Swapping side chains on a minibinder for FliT

The target is the flagellar protein FliT from Enterobacteriaceae: MTHDALRQQIESLLVAMSDSLDKQRWRRLPALHRRLMMLFAQYRDAAPSPDELADLKARLRDGFAQIIARRQARAGQLQARMEKHRQQQEGRLAYSMVNLVAEQTS

The starting minibinder is: SPELLKLVLHGLEVAAFSGDGEVSDEQVAQFKFLLEIVPKPEERKEFLKILEKVANDPEAREEFREIAKLEGNSPEEIEKMLDTAEQIVKKLQ

The two are predicted to dock like this:
Amino acid sequence: MTHDALRQQIESLLVAMSDSLDKQRWRRLPALHRRLMMLFAQYRDAAPSPDELADLKARLRDGFAQIIARRQARAGQLQARMEKHRQQQEGRLAYSMVNLVAEQTS
Amino acid sequence: SPELLKLVLHGLEVAAFSGDGEVSDEQVAQFKFLLEIVPKPEERKEFLKILEKVANDPEAREEFREIAKLEGNSPEEIEKMLDTAEQIVKKLQ
């Protein structure tokens, strides 16, 4: 397989990893990553020029940076939802205690 | 750095869930692949230091657990990632 064809398969795999994030299939990333590593090893074995190898590494770095940023954004969204849920529970408890005190003092 | 810790978490998740049982040479190779590609060359020493702390330091392990829990990992999955960190550090030495 030519290193141009391998590069196109690697590009498609980065798209598939991004698609897994869009569909919230986080557990598919390890299998996709394993395949990517194997394709990169095949690409390196096809003896690309140093410039071609450096360009592919830069493309991969950018792709992984985007994947990691999207995971971090999802984690931030989950953290915000947990904080909102905790604040709602704390407000409900405070409201209940105020009502109890008001009933006892009347 | 918080960004490098999250990169370490990503790498451990990929390695930990790429196979069953003890960490294989292939899983170590997967982690080395990420180390080669994603952090800048000048960041690699700090990345490896964070990995070592996650493997060995109780405070770093607890910080990792908190972050991994927020990303939706179960306690069992989190401990597998920490065990993977311990094994990778031993195999890199």
């Amino acid at each position: 397989m030519t290193h141009d064809a391998l590069r196109q398969q690697i590009e498609s795999l980065l798209v598939a990893m991004s698609d897994s994030l869009d569909k919230q299939r986080w557990r598919r990333l390890p299998a996709l990553h394993r395949r990517l590593m194997m394709l990169f090893a095949q690409y390196r074995d096809a003896a690309p020029s140093p410039d071609e190898l450096a360009d592919l590494k830069a493309r991969l770095r950018d792709g992984f940076a985007q994947i990691i940023a999207r995971r971090q954004a999802r984690a931030g969204q989950l953290q915000a939802r947990m904080e909102k849920h905790r604040q709602q529970q704390e407000g409900r408890l405070a409201y209940s205690m105020v009502n109890l005190v008001a009933e006892q003092t009347s | 750095s918080p960004e490098l810790l999250k990169l370490v978490l990503h790498g451990l998740e990929v390695a930990a869930f790429s196979g069953d049982g003890e960490v294989s040479d292939e899983q170590v190779a997967q982690f080395k692949f990420l180390l080669e590609i994603v952090p800048k060359p000048e960041e690699r020493k700090e990345f490896l230091k964070i990995l070592e702390k996650v493997a060995n330091d109780p405070e770093a392990r607890e910080e990792f657990r908190e972050i991994a829990k927020l990303e939706g990992n179960s306690p069992e999955e989190i401990e597998k990632m920490l065990d993977t960190a311990e094994q990778i550090v031993k195999k890199l030495q």

All structures and binding changes described here are computed predictions, not observations.

After Val14Tyr and Leu34Asn, how well does this binder bind?

Prediction: Probably less well than the starting design, which remains the running best. Val14, on the binder's first helix, rests against target His33, while Leu34, on its second, meets target His33 and Phe64. The candidate cannot be placed reliably on FliT, so its new contacts are unknown. Tyrosine may be too bulky, or asparagine too polar, for this aromatic patch.

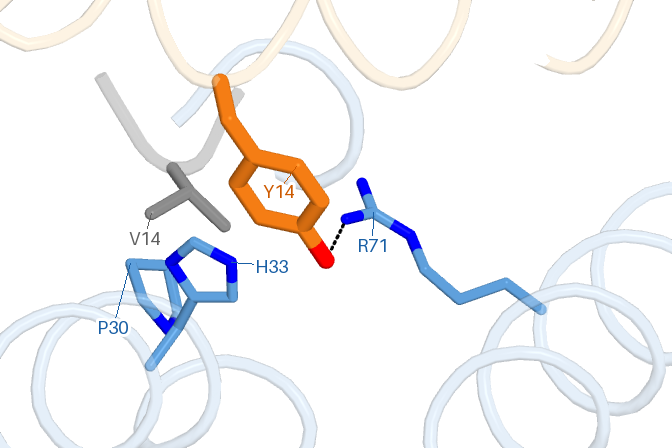
Val14Tyr is shown with the old side chain gray, the new one orange, and target Pro30, His33 and Arg71 blue. Here and below, any dashes link polar atoms that lie close in one sampled model; only those that persist from model to model count as bonds in the text.

Will His10Phe and Phe33Leu let the binder engage the target more strongly?

Prediction: No, it is expected to engage less strongly, and both swaps are dropped. Binder His10 touches target Ile68, and binder Phe33 nestles among target His33, Leu36, Met37, Phe40 and Phe64. No dependable arrangement emerges afterward. Leucine may underfill the ring's largely nonpolar pocket, though the swap at position 10 could also be responsible.

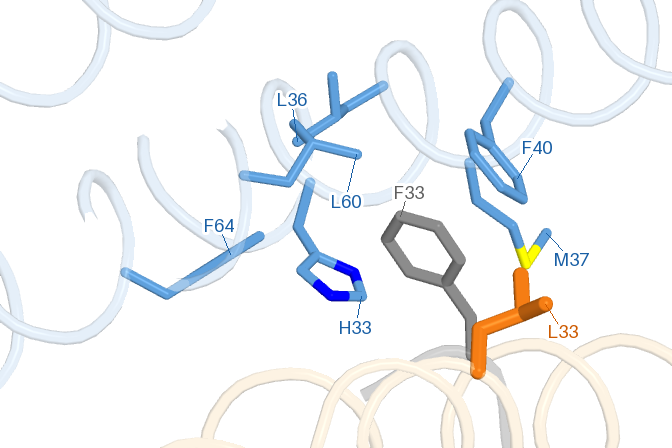
Phe33Leu is overlaid on the earlier pose, among target His33, Leu36, Met37, Phe40 and Phe64.

How does the Glu77Asp candidate bind compared with the running best?

Prediction: It probably binds about as tightly, and the swap is not kept. Glu77, on the binder's fifth helix, forms a salt bridge with target Arg27. Aspartate is shorter but keeps the negative charge and the bridge, which may explain the tie. Binder Phe17 also comes against that arginine.

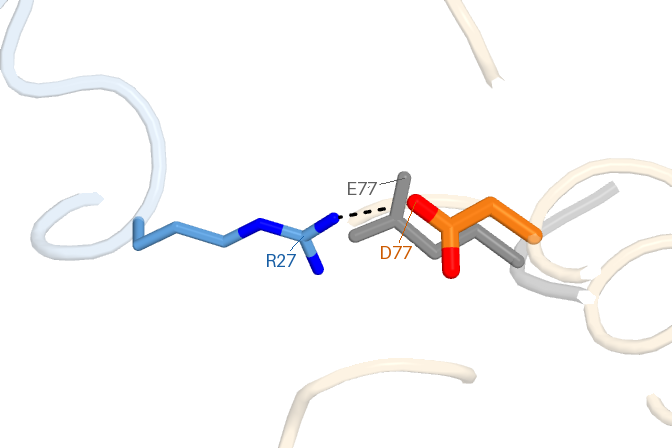
Glu77Asp appears beside target Arg27.

Would you expect Ile37Trp to loosen this binder's hold on the target?

Prediction: Yes, the modelled hold loosens greatly, so isoleucine stays. From the end of the binder's second helix, Ile37 fits among target Phe40, Lys57, Leu60 and Arg61, with a backbone hydrogen bond to Arg61. The tryptophan candidate finds no convincing placement. Both side chains are hydrophobic, so size or shape is the likely problem.

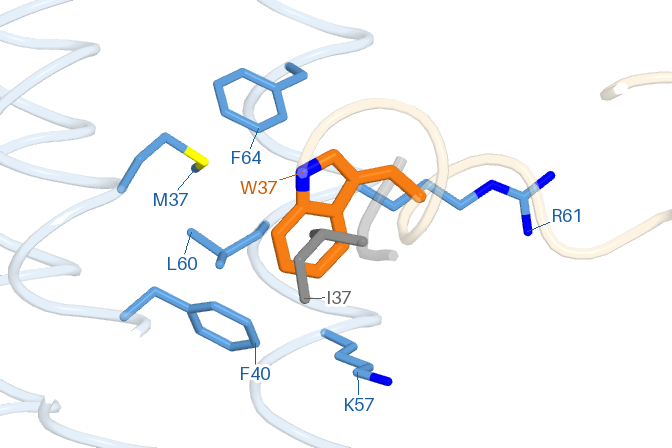
Ile37Trp is shown with target Phe40, Lys57, Leu60, Arg61 and Phe64.

Do Lys6Asn and Ile37Tyr compromise recognition of the target?

Prediction: Yes, predicted recognition is severely compromised, and neither swap survives. Binder Lys6 lies against target Gln72, and binder Ile37 occupies the pocket beside target Phe40. Where their replacements sit is uncertain. Another large ring at position 37 suggests a poor fit again, although the effect of shortening residue 6 cannot be separated out.

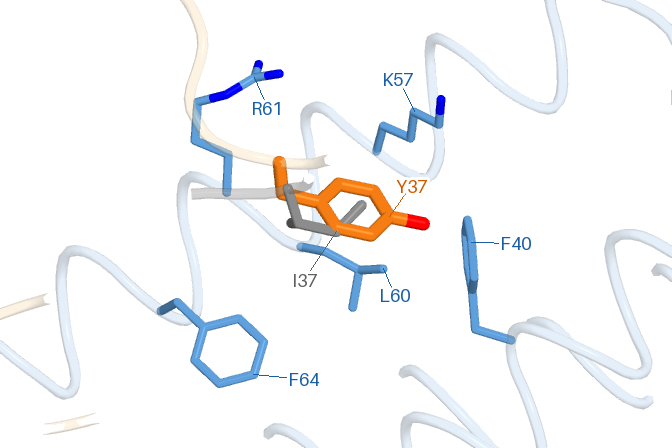
Ile37Tyr is superimposed on the earlier pose, near target Phe40, Lys57, Leu60 and Arg61.

How do Val14Leu and Val38Phe rate: helpful, harmful or neutral?

Prediction: Very harmful to computed binding, so both valines stay. Binder Val14 meets target His33, and Val38, in the loop after the binder's second helix, meets target Phe64. The resulting complex is too uncertain to read. Both swaps stay nonpolar while adding bulk, which suggests that at least one site has little spare room.

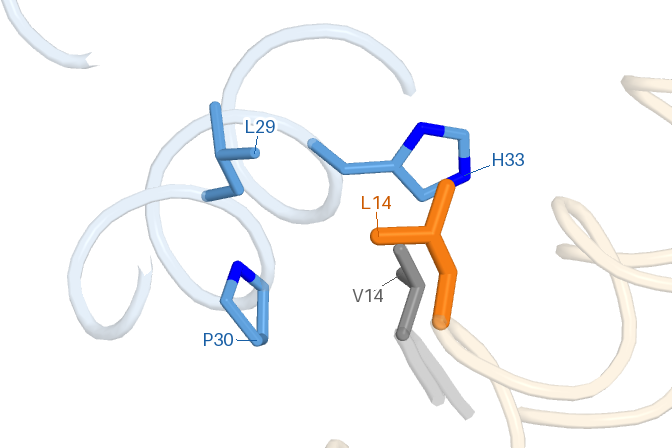
Val14Leu appears with target Leu29, Pro30 and His33.

After His10Asn and Val14Asp, how well does this binder bind?

Prediction: Probably far less well than before, and the pair is discarded. The original residues sit a turn apart on the binder's first helix, against target Ile68 and His33 respectively. The candidate has no trustworthy bound structure. Losing the histidine ring could reduce packing, and burying a charged aspartate in place of valine is usually costly.

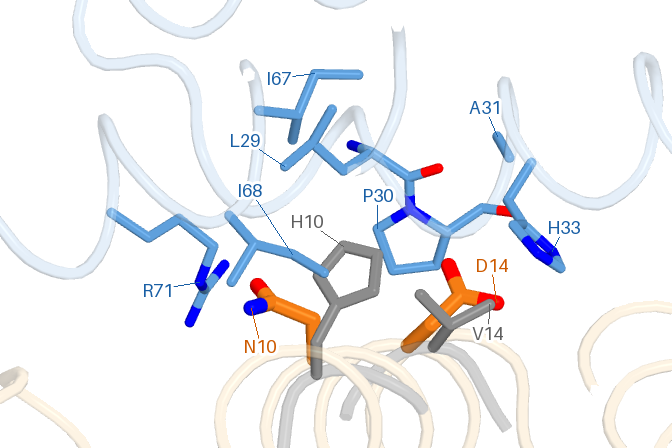
His10Asn and Val14Asp are overlaid on the earlier pose, with target Leu29, Pro30, His33, Ile68 and Arg71.

Will Leu7Phe and Ile37Gln let the binder engage the target more strongly?

Prediction: No, it is expected to engage far less strongly, and neither swap is kept. Binder Leu7 only grazes target Ile68, whereas binder Ile37 is well surrounded. New contacts cannot be assigned with confidence. A polar amide may suit target Phe40 and Leu60 poorly, but the added ring at position 7 could contribute.

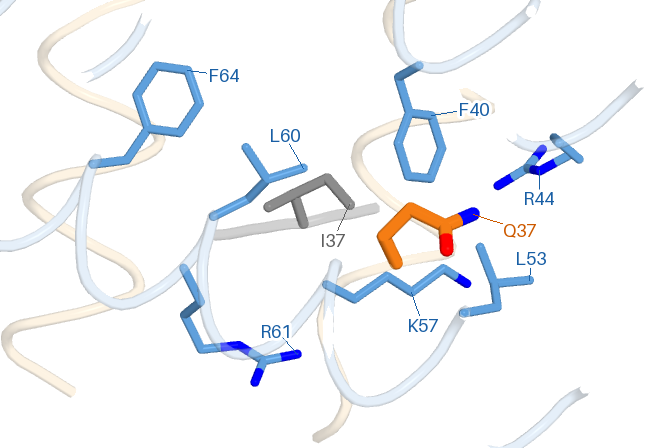
Ile37Gln is laid over the earlier pose, among target Phe40, Arg44, Lys57, Leu60 and Arg61.

How does the candidate with Phe31Leu and Leu70Gly bind compared with the running best?

Prediction: It probably binds much the same, and the running best stands. Binder position 31 has no lasting target contact with either side chain. Leu70, on the binder's fourth helix, leans on target Gln79 and Met82, while glycine merely brushes target Ala75 and Gln79. Binder Val38 gains a backbone hydrogen bond to target Arg61. The leucine's packing seems dispensable, or its loss is offset.

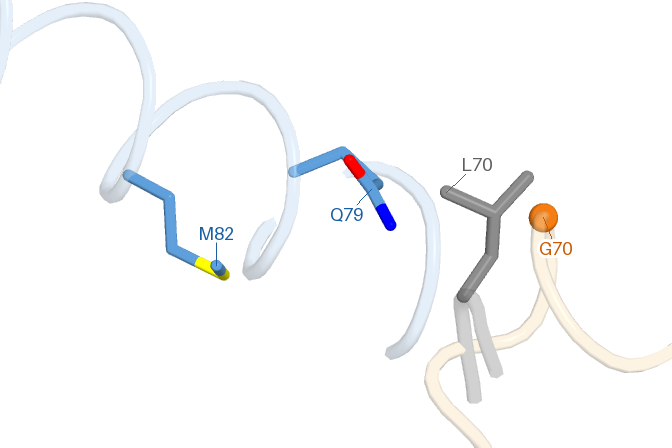
Leu70Gly is shown near target Gln79 and Met82.

Would you expect Glu3Ser to loosen this binder's hold on the target?

Prediction: No, the modelled hold is essentially unchanged, and the swap is set aside. Glu3, early in the binder's first helix, skims target Gln72, and serine makes no persistent contact. A backbone hydrogen bond between binder Ser18 and target Arg34 also disappears. The glutamate apparently contributes little.

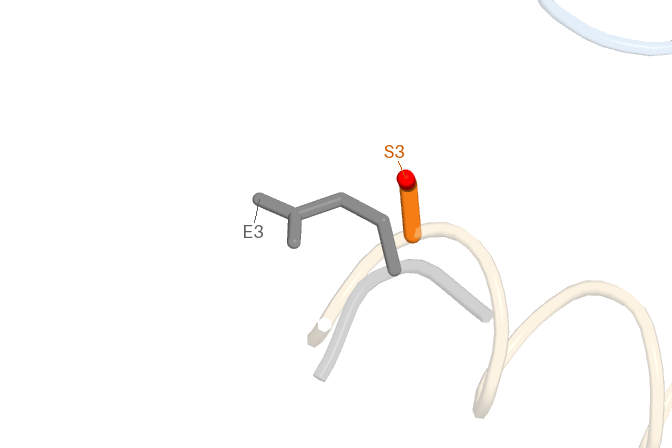
Glu3Ser is shown with the old binder laid onto the new pose and no target residue near enough to draw.

Does Val14Phe compromise recognition of the target?

Prediction: Yes, predicted recognition suffers, so valine stays. Binder Val14 sits against target His33, but with phenylalanine the binder has no clear seat on FliT. This lone swap suggests that the site prefers a compact side chain, in keeping with the earlier candidates carrying tyrosine or leucine here.

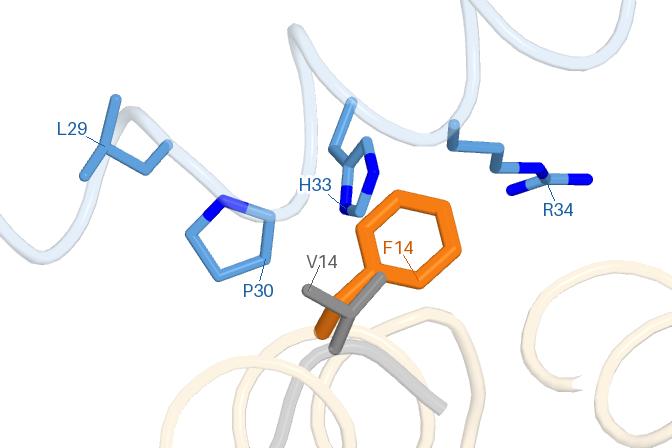
Val14Phe appears beside target Leu29, Pro30, His33 and Arg34.

How do Glu3Phe and Glu36Asp rate: helpful, harmful or neutral?

Prediction: Helpful to computed binding, and both enter the running best. Where Glu3 hardly reached the target, binder Phe3 lies on target Ala65 and Ile68. Binder Asp36 gives up the glutamate's salt bridges to target Arg44 and Lys57. Elsewhere, binder His10 gains target Leu29 and Phe64, and binder Phe17 gains target Trp26. Binder Ser18 and Gln30 lose contacts with target Arg34, as does binder Phe33 with target Phe64. New nonpolar packing plausibly outweighs these losses, though the swaps arrive together.

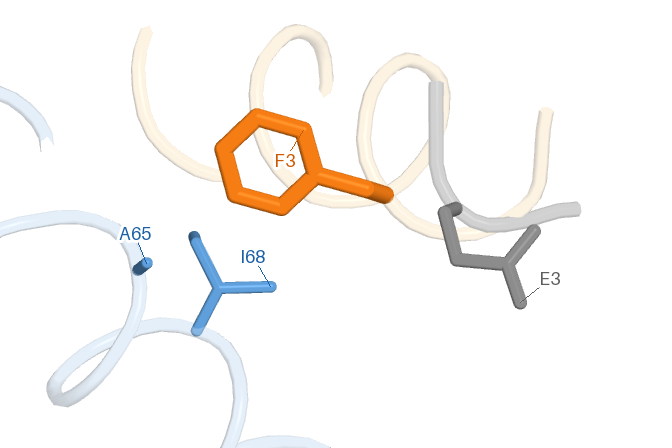
Glu3Phe is shown with target Ala65 and Ile68.

After Phe3Trp and Ile37Asp, how well does this binder bind?

Prediction: Probably far less well than the running best, so both are rejected. Beforehand, binder Phe3 covers target Ala65 and Ile68, and binder Ile37 meets target Phe40, Lys57 and Leu60. Afterward, the placement is unreliable. A charge in the isoleucine's greasy pocket is a plausible cause despite the nearby lysine, but tryptophan may also fit badly.

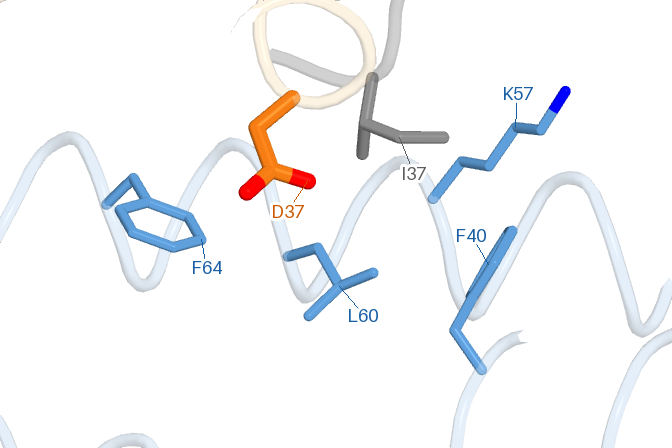
Ile37Asp is overlaid on the earlier pose, with target Phe40, Lys57, Leu60 and Phe64.

Will Lys6Gly and Glu13Ile let the binder engage the target more strongly?

Prediction: Yes, it is expected to engage more strongly, and both swaps carry forward. On the binder's first helix, Glu13 forms salt bridges with target Arg25 and Arg71 and touches Trp26; isoleucine instead lies against target Trp26 and Leu29. Binder Gly6 keeps only a trace of the lysine's contact with target Ile68 and Gln72. Binder Pro2 gains a backbone hydrogen bond to target Gln72, and binder Phe3 and Leu7 reach target Arg61 and Phe64 respectively, while binder His10 leaves target Ile68 and binder Ile37 leaves target Leu60. Isoleucine may better match its nonpolar neighbours, and glycine may let the helix settle, but neither effect is isolated.

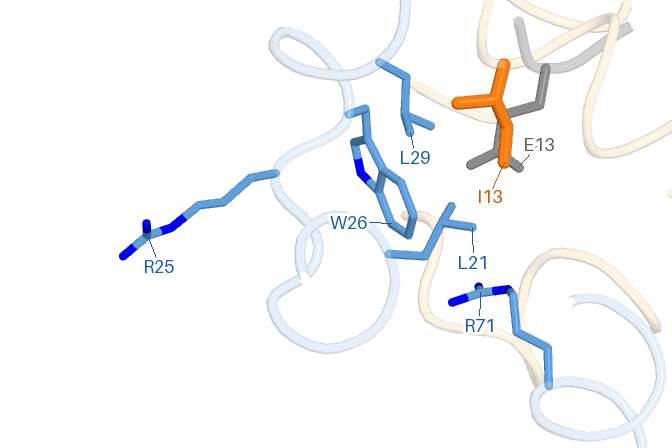
Glu13Ile appears among target Leu21, Arg25, Trp26, Leu29 and Arg71.

How does the Phe3Ser candidate bind compared with the running best?

Prediction: It probably binds more weakly, so phenylalanine stays. The binder's ring spans target Arg61, Ala65 and Ile68, whereas serine scarcely reaches target Ile68 and Gln72. Binder Leu7, Ser18 and Val38 also lose packing, though Ile37 and Leu70 gain some. This single swap supports a contribution from the ring, likely through covering nonpolar surface that neither serine nor the original glutamate covers well.

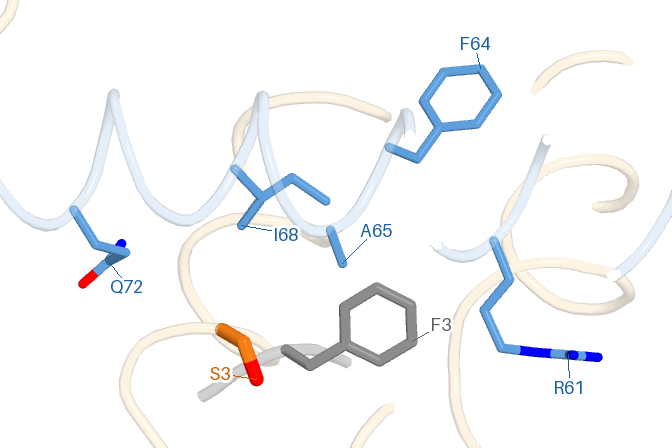
Phe3Ser is shown with target Arg61, Phe64, Ala65, Ile68 and Gln72.

Would you expect Ile13Phe and Gln30Tyr to loosen this binder's hold on the target?

Prediction: Yes, the modelled hold loosens sharply, and both are dropped. Gln30, on the binder's second helix, makes hydrogen bonds involving backbone atoms with target Pro30 and His33. Tyrosine loses these while still touching target His33 and Met37. Binder Phe13 keeps target Trp26 but trades Leu29 for Arg27. The binder shifts, and its Leu7, Phe17 and Ser18 lose packing, although Ile37 regains target Leu60. Either larger ring might be pushing it out of register.

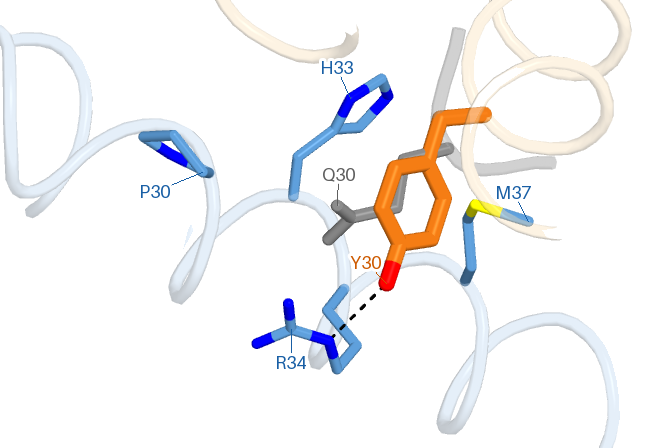
Gln30Tyr appears with target Pro30, His33, Arg34 and Met37.

Does His10Tyr compromise recognition of the target?

Prediction: No, predicted recognition improves, and the swap joins the running best. Binder His10 rests on target Phe64. Tyrosine keeps that contact, extends to target Leu21 and His33, and hydrogen-bonds to that histidine. Binder Phe3 also picks up target Phe64. A longer aromatic side chain with a hydroxyl tip seems to suit a nonpolar site that offers a polar partner.

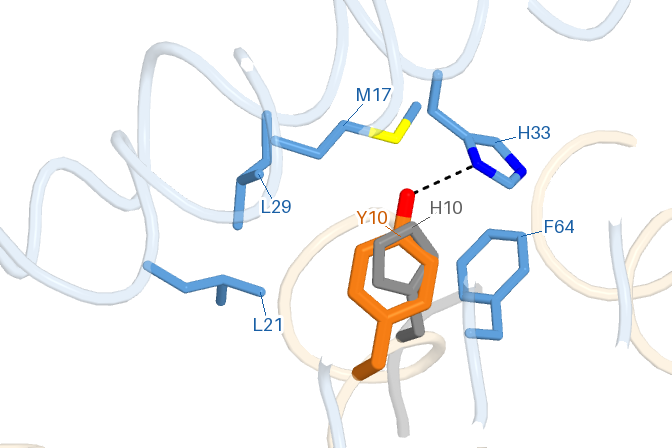
His10Tyr is shown among target Met17, Leu21, Leu29, His33 and Phe64.

How do Pro2Ser and Glu46Lys rate: helpful, harmful or neutral?

Prediction: About neutral for computed binding, and neither is adopted. Binder Ser2 preserves the proline's backbone hydrogen bond to target Gln72, and position 46, on the binder's third helix, has no regular target contact with either charge. That may explain the tie, although binder Leu70 slips off target Leu78.

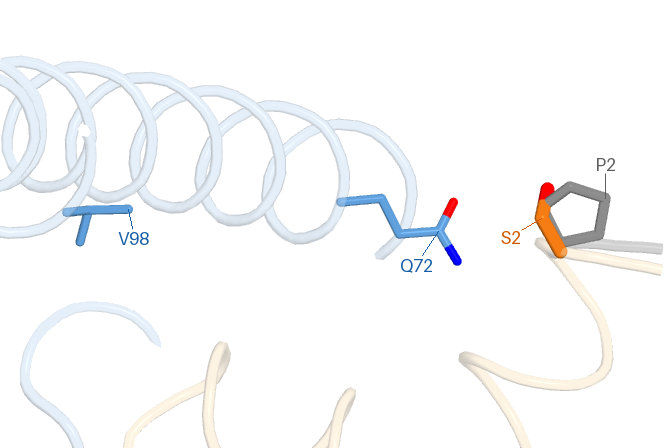
Pro2Ser appears with target Gln72 and Val98.

The best design overall carries Glu3Phe, Lys6Gly, His10Tyr, Glu13Ile and Glu36Asp, has a confidently modelled interface, and is predicted to bind far better than the start: SPFLLGLVLYGLIVAAFSGDGEVSDEQVAQFKFLLDIVPKPEERKEFLKILEKVANDPEAREEFREIAKLEGNSPEEIEKMLDTAEQIVKKLQ

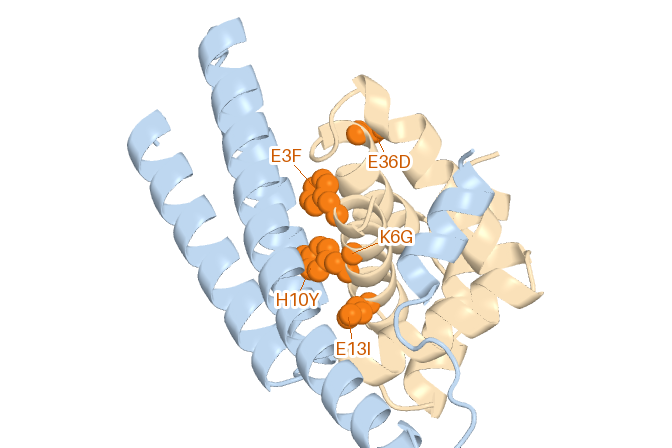
The final complex has the target in pale blue, the binder in pale orange, and side chains changed from the start as orange spheres.

What does FliT want from a binder?

The predictions favor well-fitted nonpolar side chains along the binder's first two helices. On the first, they favor phenylalanine at position 3 over target Phe64, Ala65 and Ile68, tyrosine at 10 to pack and hydrogen-bond with target His33, and compact valine at 14. Isoleucine at 13, beside target Trp26, is favored together with glycine at 6.

On the second helix, the favored design retains Gln30 for hydrogen bonding, and Phe33, Leu34 and Ile37, followed by loop residue Val38, against the surface around target His33, Met37, Phe40 and Phe64. Of these binder residues, only Ile37 is tested alone.

The predictions argue against bulkier or more polar replacements at binder positions 14 and 37, though much of that evidence comes from paired swaps, and against shrinking Phe3 to serine or adding rings at 13 and 30 together. Binder positions 2, 31, 46, 70 and 77 tolerate the swaps tried. The salt bridges from 13 and 36 appear expendable when nonpolar packing grows as they go.